Reading a nanobody interface on a cyanobacterial histidine kinase

A proline in a loop of the target, a histidine kinase from Cyanobacteriota, sits where the nanobody's framework, CDR2 and CDR3 converge. Nearby helices offer a mix of hydrophobic and polar side chains. Every structure and outcome here is a computer prediction, and none has been measured.

Target sequence: MSAEFARTLPPELEEIFTQHQDPDELFSKLIPALGQILDCDRTFLYLRHPQTRWGRVPYCWCKDSSIPQVYDPDWKPEPESLVEEDPMFAAAVRTEPSIFVEDVETASPKVLNRDFEQENFGHRALIHAHLCQEGQLWGILQPCTFDRPRIWVKSDRALISETIQRLTPLAAIWVQQSAPG

Starting nanobody: QVQLQESGGGLEQAGDSLRLSCAASGLTSDKDNAGWFRQAPGKEREFVAYINSFFEMSYYTNSVKGRFTISRDNAKNTVYLQMNSLKPEDTAVYYCARARPGSPGNPNRGEYYWGQGTQVTVSS

The predicted pose of the binder on its target:
């Protein structure tokens, strides 16, 4: 990686990672801070157990009160057909790199299933950031916009890359302590 | 033809609970996203809660998150809204919404079959 792209986290995020030892407290501060820095519409964190395939969205930030908050009060099993229906989720389970979608309406069908995305989320642009550790997917971080495409510039991509590198070990610990089975 | 029958509205005191139900008939798909909207006098209809059929993932407007819970019973083709810790601000006509085939998953852009509405009134 060139020095131009070898970025540290913004000071606000670095402080969150260093000042909060409890993963719940850390996630609750981090997700809103990321959403504000990215200037997106919603950011949610999907956490899942790689073996049992139980998942939950415990953390969501929305830019304003008109945007629906995603909330899962309990762990739920992932639908059996999810890998077949959602190429982005399939890529995540294969621990492929994070996906940056600038416009769902023009994205390649190799990248995403437009009908599935529209029916289940309604995003116009999104980042599908993969929290992968040692060949296992522990979560997906999803910033998005609803009514407009978004060019994810180099600083956005670097921010996400650095954030998930720091977040993933904490997410794995949280899932192992919190998920059924 | 699709028919939606809402029930469970009424007059409650602040802090009380209420459960709304929306039974559907005539739907041609076993995959419908569903939700509840509300309209207070002189206000526009607003999104309250929504449940995605594929993930059973729930969405809420910020003012009801943690107090209201949407759920469904597929055997009865019924969607519920459990409303706890009611506030006078929750006073509105509540409308059941069942997504039409091909409807976008964003509750605010969805295309719905609508119920007739059930009044919920919360006094202090």
């Amino acid at each position: 990686m060139s020095a131009e792209f070898a970025r540290t986290l913004p000071p606000e995020l670095e402080e969150i990672f260093t000042q909060h030892q409890d993963p719940d407290e850390l996630f609750s501060k981090l997700i809103p801070a990321l959403g504000q820095i990215l200037d997106c519409d919603r950011t949610f964190l999907y956490l899942r157990h790689p073996q049992t395939r139980w998942g939950r969205v415990p953390y969501c930030w929305c830019k304003d009160s008109s945007i629906p908050q995603v909330y899962d009060p309990d762990w739920k099993p992932e639908p059996e057909s999810l890998v077949e229906e959602d190429p982005m989720f399939a890529a995540a389970v294969r621990t492929e790199p994070s996906i940056f979608v600038e416009d769902v309406e023009t994205a390649s069908p190799k990248v995403l299933n437009r009908d599935f995305e529209q029916e289940n989320f309604g995003h116009r642009a999104l980042i599908h950031a993969h929290l992968c550790q040692e060949g296992q997917l522990w979560g997906i971080l999803q910033p998005c916009t609803f009514d407009r495409p978004r060019i994810w510039v180099k600083s956005d991509r670097a921010l996400i890359s650095e954030t998930i590198q720091r977040l993933t070990p904490l997410a794995a610990i949280w899932v192992q302590q919190s998920a059924p089975g | 033809q699709v028919q939606l029958q809402e029930s469970g509205g009424g007059l409650e005191q602040a802090g009380d609970s209420l459960r709304l139900s929306c039974a559907a008939s005539g739907l041609t798909s076993d995959k419908d996203n569903a939700g509840w909207f509300r309209q207070a006098p002189g206000k526009e209809r607003e999104f309250v809660a929504y449940i995605n059929s594929f993930f059973e993932m729930s969405y809420y407007t910020n003012s009801v998150k943690g107090r209201f819970t949407i759920s469904r019973d597929n055997a009865k083709n019924t969607v519920y809204l459990q409303m706890n810790s009611l506030k006078p601000e929750d006073t509105a006509v509540y409308y059941c919404a069942r997504a039409r085939p091909g409807s976008p998953g964003n509750p605010n852009r969805g295309e719905y079959y609508w119920g007739q509405g059930t009044q919920v009134t919360v006094s202090s």

Residues are numbered sequentially along each chain, not by an antibody scheme. Every swap is in the nanobody, and each mutant is made from and compared with the incumbent, the best design so far.

We begin in CDR2, where Asn52 hydrogen-bonds to target Asn120, and Tyr59 bonds to that residue's backbone while resting on target Pro68 and Val70. Do Asn52→Phe and Tyr59→Asp reduce the nanobody's hold?

Result: Yes, the predicted hold is greatly reduced, and no reliable complex emerges. Losing both bonds to Asn120 and bringing a charge near nonpolar residues could each contribute.

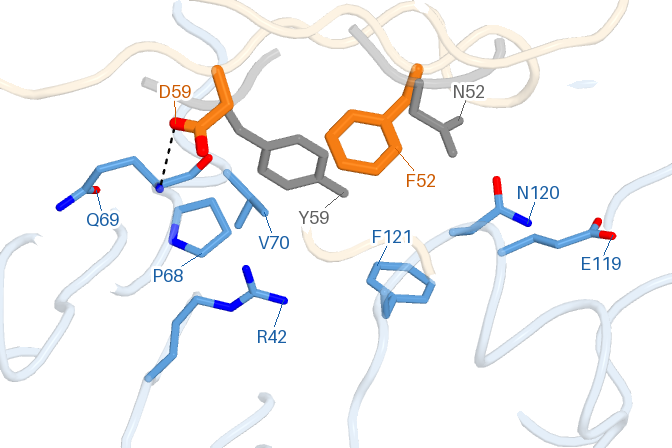
Tyr59→Asp and Asn52→Phe near target Pro68, Val70 and Asn120, with old side chains gray, new ones orange and target residues blue. Each close-up shows one of several predicted models, with close polar atoms joined by dashes; the description keeps to bonds found in a majority of the models.

Phe54 in CDR2 lies against target Pro79, Leu82, Glu85 and Phe116. In CDR3, Pro104 grazes target Gln118 and Glu119, and Gly105 bonds backbone to backbone with Gln118. Could you say whether Phe54→Met, Pro104→Ala and Gly105→Glu are favourable together?

Result: No, they are predicted to be very unfavourable. The model finds no dependable placement. Removing a well-seated ring or adding acid beside Glu119 may be responsible.

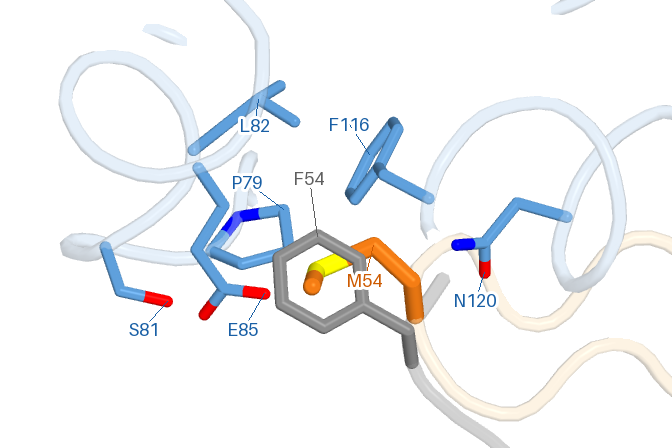
Phe54→Met near target Pro79, Leu82, Glu85 and Phe116.

Asn33 in CDR1 hydrogen-bonds to the backbone of target Glu119, and Tyr59 spans target Pro68, Val70 and Asn120. Would you class binding with Asn33→Ser and Tyr59→Asn as increased, decreased or unchanged?

Result: Essentially unchanged, by prediction. Ser33 only skims Glu119 and Asn59 keeps just Pro68. Binder Asn52 loses its bond to Asn120, but Phe54 gains one through its backbone, so rearrangement may compensate.

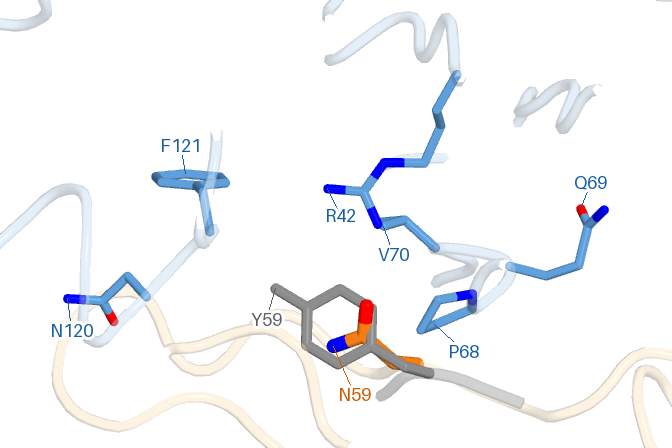
Tyr59→Asn near target Pro68, Val70 and Asn120.

Tyr59 covers target Pro68 and Val70, while Gly105 and Asn108 bond to the backbones of target Gln118 and Ser66 respectively. Do Tyr59→Ile, Gly105→Leu and Asn108→His compromise binding?

Result: Yes, predicted binding is compromised. Ile59 reaches only Pro68, His108 keeps the Ser66 bond, and Leu105 keeps its bond while pressing on target Asn120 and Phe121. The extra contact may be crowding, though no swap is isolated.

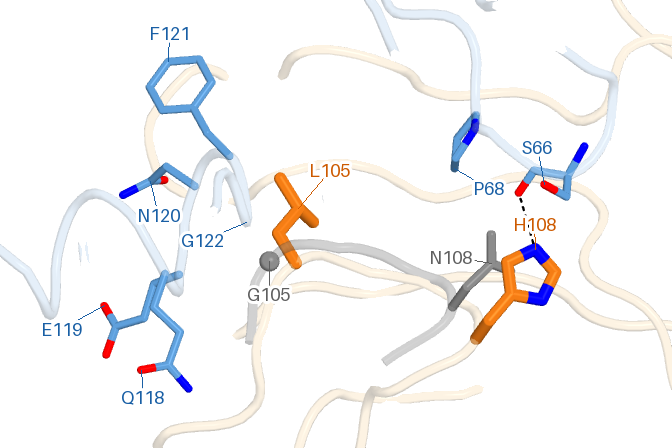
Gly105→Leu and Asn108→His near target Ser66, Gln118, Asn120 and Phe121.

Arg109 in CDR3 forms a salt bridge with target Asp147, and Asn33 and Gly105 bond to the target backbone at Glu119 and Gln118. What is the net effect of Asn33→Asp, Gly105→Glu and Arg109→Glu?

Result: A large predicted loss, with no trustworthy pose. All three add negative charge near acidic target residues, making repulsion a plausible cause.

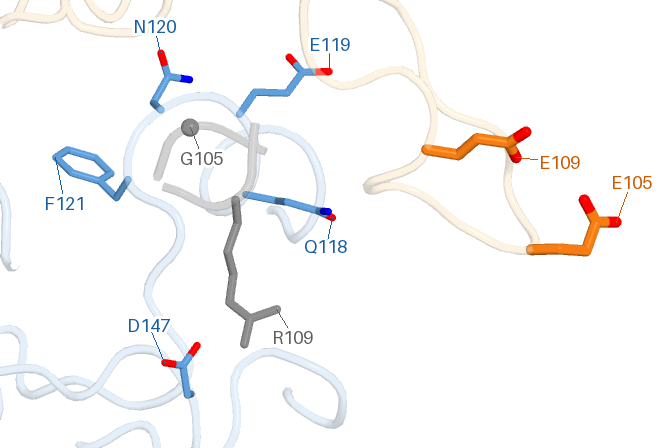
Gly105→Glu and Arg109→Glu, laid onto the earlier design's pose, near target Gln118, Glu119 and Asp147.

Phe55 in CDR2 nestles among target Pro79, Leu82, Phe116, Asn120 and Phe121. Pro104 brushes target Gln118 and Glu119, and Asn108 bonds to target Ser66. Can Phe55→Val, Pro104→Ser and Asn108→Leu be regarded as beneficial?

Result: No, they are inconsequential overall in the model. Val55 makes only faint contact, Ser104 additionally grazes target Gly122, and Leu108 settles on target Pro68. Gains in CDR3 might offset the lost ring.

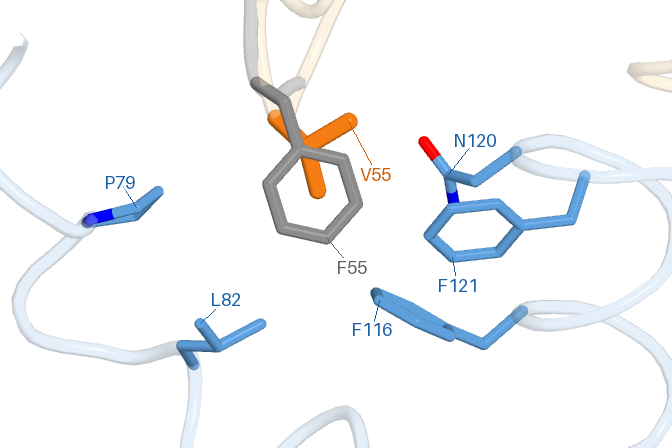
Phe55→Val near target Leu82, Phe116, Asn120 and Phe121.

Ser58 in CDR2 pairs its backbone with that of target Tyr71. Does Ser58→Ala loosen the hold?

Result: No, the predicted hold is about the same. Alanine keeps the backbone bond, suggesting that the hydroxyl is dispensable.

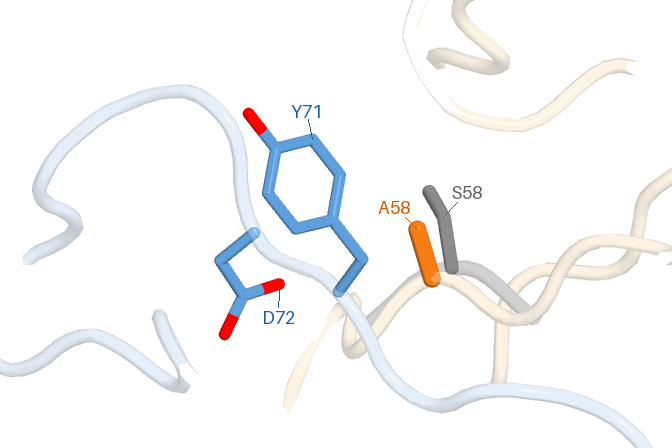
Ser58→Ala beside target Tyr71 and Asp72.

Pro107 in CDR3 rests on target Pro68. Is Pro107→Arg a favourable change?

Result: No, it is strongly unfavourable in the prediction, which yields no convincing complex. Proline probably provides both a compact nonpolar surface and a fixed bend in the loop, and a long, charged arginine supplies neither.

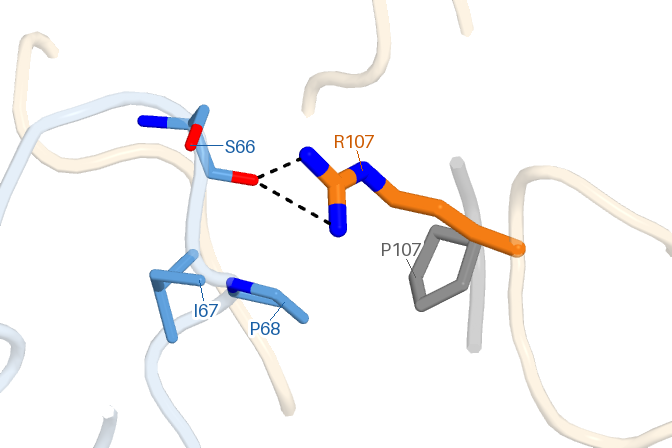
Pro107→Arg near target Ser66, Ile67 and Pro68.

Gly102 in CDR3 has no lasting contact with the target. With Gly102→Thr, does binding rise, fall or stay level?

Result: Predicted binding stays roughly level. Threonine also fails to engage the target, so this spot seems to have spare room.

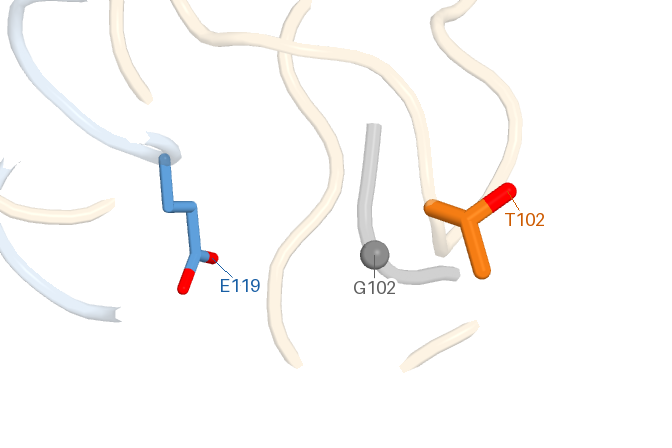
Gly102→Thr near target Glu119.

Pro104 lies lightly against target Gln118 and Glu119. Does Pro104→Ser, on its own, compromise binding?

Result: It doesn't; it strengthens predicted binding, and this mutant becomes the incumbent. Ser104 adds only a light touch on target Gly122, which hardly explains the gain. Releasing proline's constraint may help neighbouring Gly105 settle.

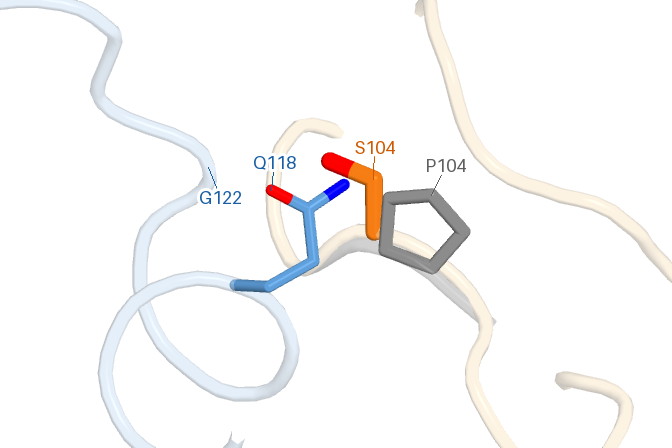
Pro104→Ser near target Gln118 and Gly122.

In the incumbent, Met57 of CDR2 leans on target Val70. What is the net effect of Met57→Phe?

Result: No appreciable net effect is predicted, so the incumbent stays. The ring meets target Tyr46, Val57 and Asp72 instead of Val70, apparently an even trade.

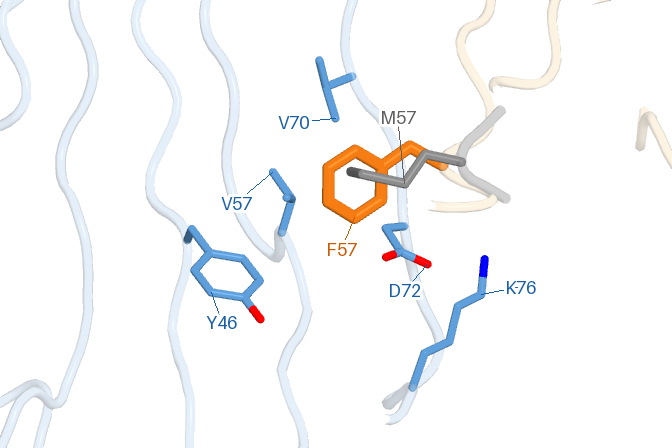
Met57→Phe among target Tyr46, Val57, Val70 and Asp72.

Met57 still touches target Val70, Asn108 bonds to the backbone of target Ser66, and Arg100 in CDR3 has no steady partner. Is combining Met57→Phe, Arg100→Thr and Asn108→Phe beneficial?

Result: Yes, it is predicted to be beneficial, and all three swaps enter the incumbent. Phe57 now sits among target Val57, Val70, Asp72 and Phe121, Phe108 lies on Ser66, and Thr100 makes no steady contact. Since Phe57 alone is neutral, the gain seems to need one or both companions.

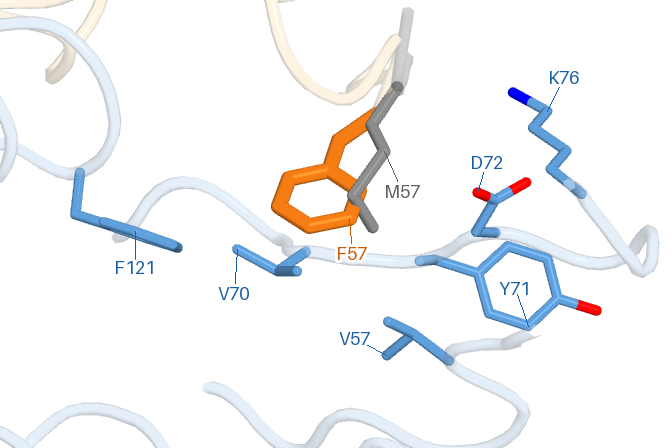
Met57→Phe among target Val57, Val70, Asp72 and Phe121.

Asn33 bonds to the backbone of target Glu119, Tyr59 now rests on target Pro68 and Gln69, and Ser104 skims target Gln118, Glu119 and Gly122. Do Asn33→Ile, Tyr59→Phe and Ser104→Ala reduce the hold?

Result: Yes, the modelled hold drops sharply. Phe59 covers Pro68 and target Val70, but Ile33 loses its bond, Ala104 drifts out of contact, and binder Gly105 lets go of Gln118. Removing these polar groups may unseat CDR3.

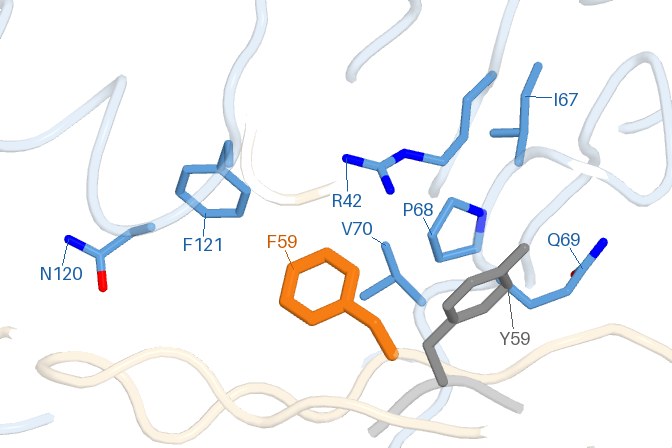
Tyr59→Phe near target Pro68, Gln69 and Val70.

Gly105 now makes backbone bonds with target Gln118 and Glu119. Would you call Gly105→Val favourable?

Result: No, it is predicted to be highly unfavourable. Valine keeps the Gln118 bond and presses against target Glu119, Asn120 and Phe121, while binder Asn106 leaves target Pro68. A side chain here probably wedges the loop out of position.

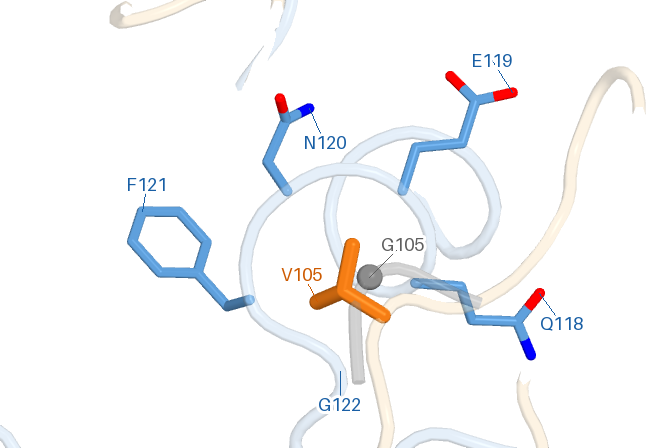
Gly105→Val against target Gln118, Glu119, Asn120 and Phe121.

Asn52 bonds to target Asn120, while Phe54 and Phe55 cover the target patch around Leu82 and Phe116. How would you classify binding after Asn52→Leu, Phe54→Ile and Phe55→Ile?

Result: Greatly decreased, by prediction. Leu52 touches Asn120 without bonding, Ile54 retains only Phe116, and Ile55 holds Leu82, Phe116 and target Phe121. Because Val55 is tolerated in an earlier mutant, positions 52 and 54 are the likelier causes, though neither is isolated.

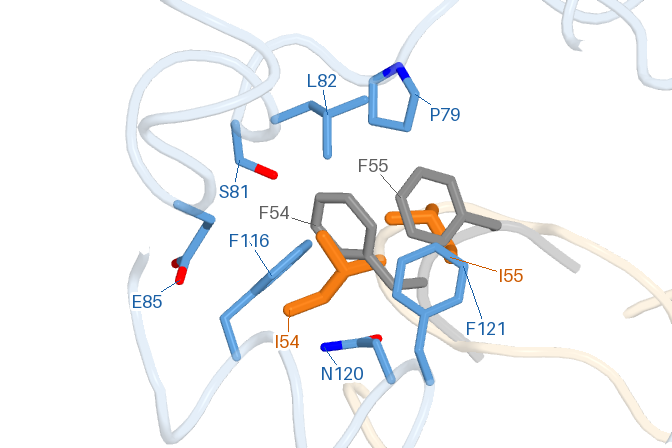
Phe55→Ile and Phe54→Ile near target Pro79, Leu82, Phe116 and Phe121.

Tyr59 lies on target Pro68 and Gln69, and Phe108 on target Ser66. Is binding compromised by Tyr59→Arg and Phe108→Gln?

Result: Yes, predicted binding is badly compromised. Arg59 keeps its neighbours and bonds to the Gln69 backbone, but Gln108 only brushes target Ser65 and Ser66. Binder Lys65 loses its bond to Gln69, as does Glu56 to target Lys76. Arginine may be displacing useful interactions.

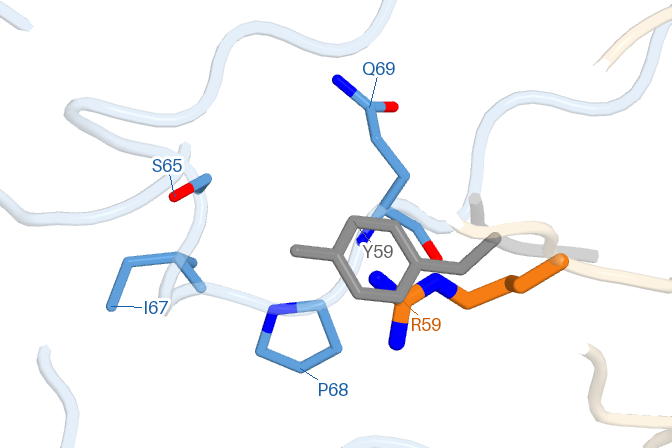
Tyr59→Arg near target Pro68 and Gln69.

Ser58 by now only grazes target Gln69 and Tyr71, and Glu111 in CDR3 has no stable contact. What is the net effect of Ser58→Ile and Glu111→Lys?

Result: A net gain in predicted binding, and both swaps join the incumbent. Ile58 restores the backbone bond to Tyr71 and packs against it, as suits a residue that favours extended chain. Lys111 stays out of contact but could complement the acidic site from a distance, so credit cannot be divided.

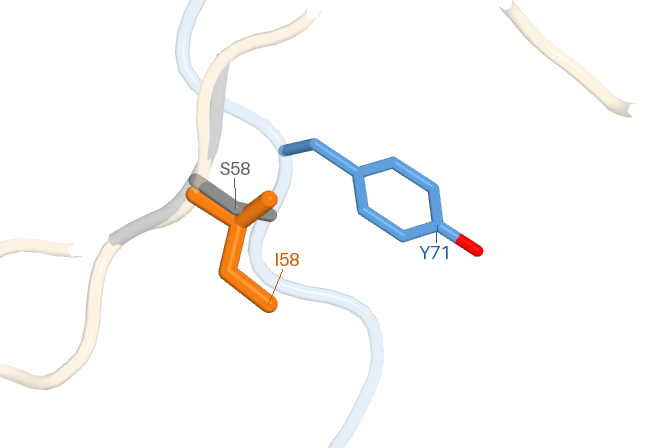
Ser58→Ile beside target Tyr71.

Gly105 holds target Gln118 through its backbone. Can Gly105→Asn be regarded as beneficial?

Result: No, it is severely detrimental in the model. Asparagine keeps that bond, adds another to the backbone of target Asn120, and touches target Glu119 and Phe121. Yet binder Asn106 loses target Phe146, and Phe108 loses target Pro68. As with valine, the side chain seems to displace the loop.

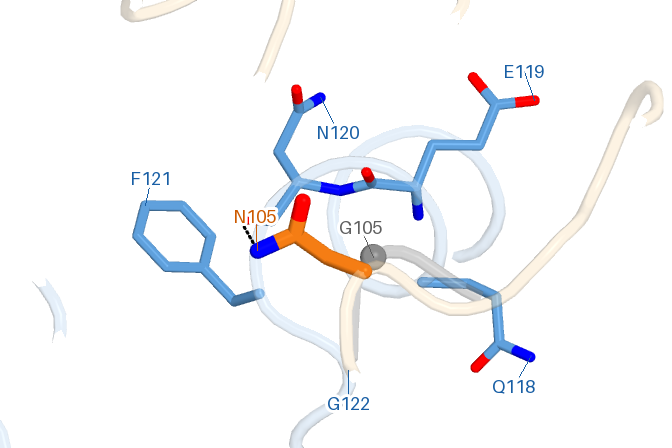
Gly105→Asn against target Gln118, Glu119, Asn120 and Phe121.

The best design overall carries Met57→Phe, Ser58→Ile, Arg100→Thr, Pro104→Ser, Asn108→Phe and Glu111→Lys. It is predicted to bind far better than the start, with a confidently modelled interface.

Final nanobody: QVQLQESGGGLEQAGDSLRLSCAASGLTSDKDNAGWFRQAPGKEREFVAYINSFFEFIYYTNSVKGRFTISRDNAKNTVYLQMNSLKPEDTAVYYCARATPGSSGNPFRGKYYWGQGTQVTVSS

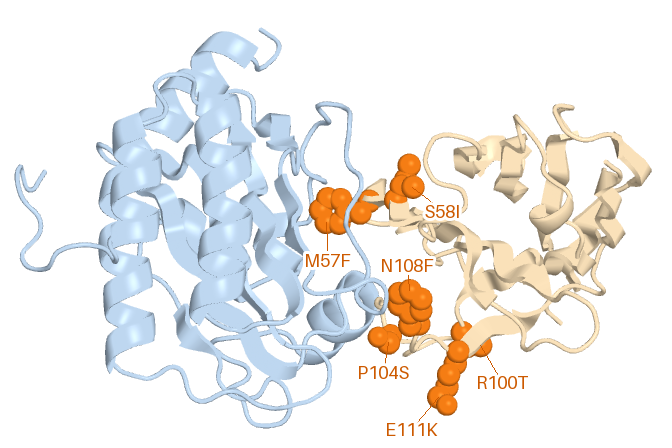
The whole final complex, with the target pale blue, the nanobody pale orange and side chains that differ from the start as orange spheres.

So what does this target want? In CDR2, the predictions favor aromatic rings at 54 and 55 over the target's Leu82 and Phe116, though 55 can shrink in some company. They favor Asn52 facing target Asn120, Phe57 near target Val70 and Phe121, and Ile58 along target Tyr71. Tyr59 suits target Pro68, with asparagine its only tolerated replacement among these mutants.

In CDR3, they favor serine at 104, glycine at 105 against target Gln118, proline at 107 on target Pro68, and phenylalanine at 108 beside target Ser66. Arg109 keeps its salt bridge to target Asp147, and Asn33 in CDR1 its bond to target Glu119. The clearest things to avoid are a side chain at 105 and arginine at 107, since single swaps there cause large predicted losses even when they add contacts, as at 105. Mixed mutants also argue against new acids near the target's Glu119 and Asp147.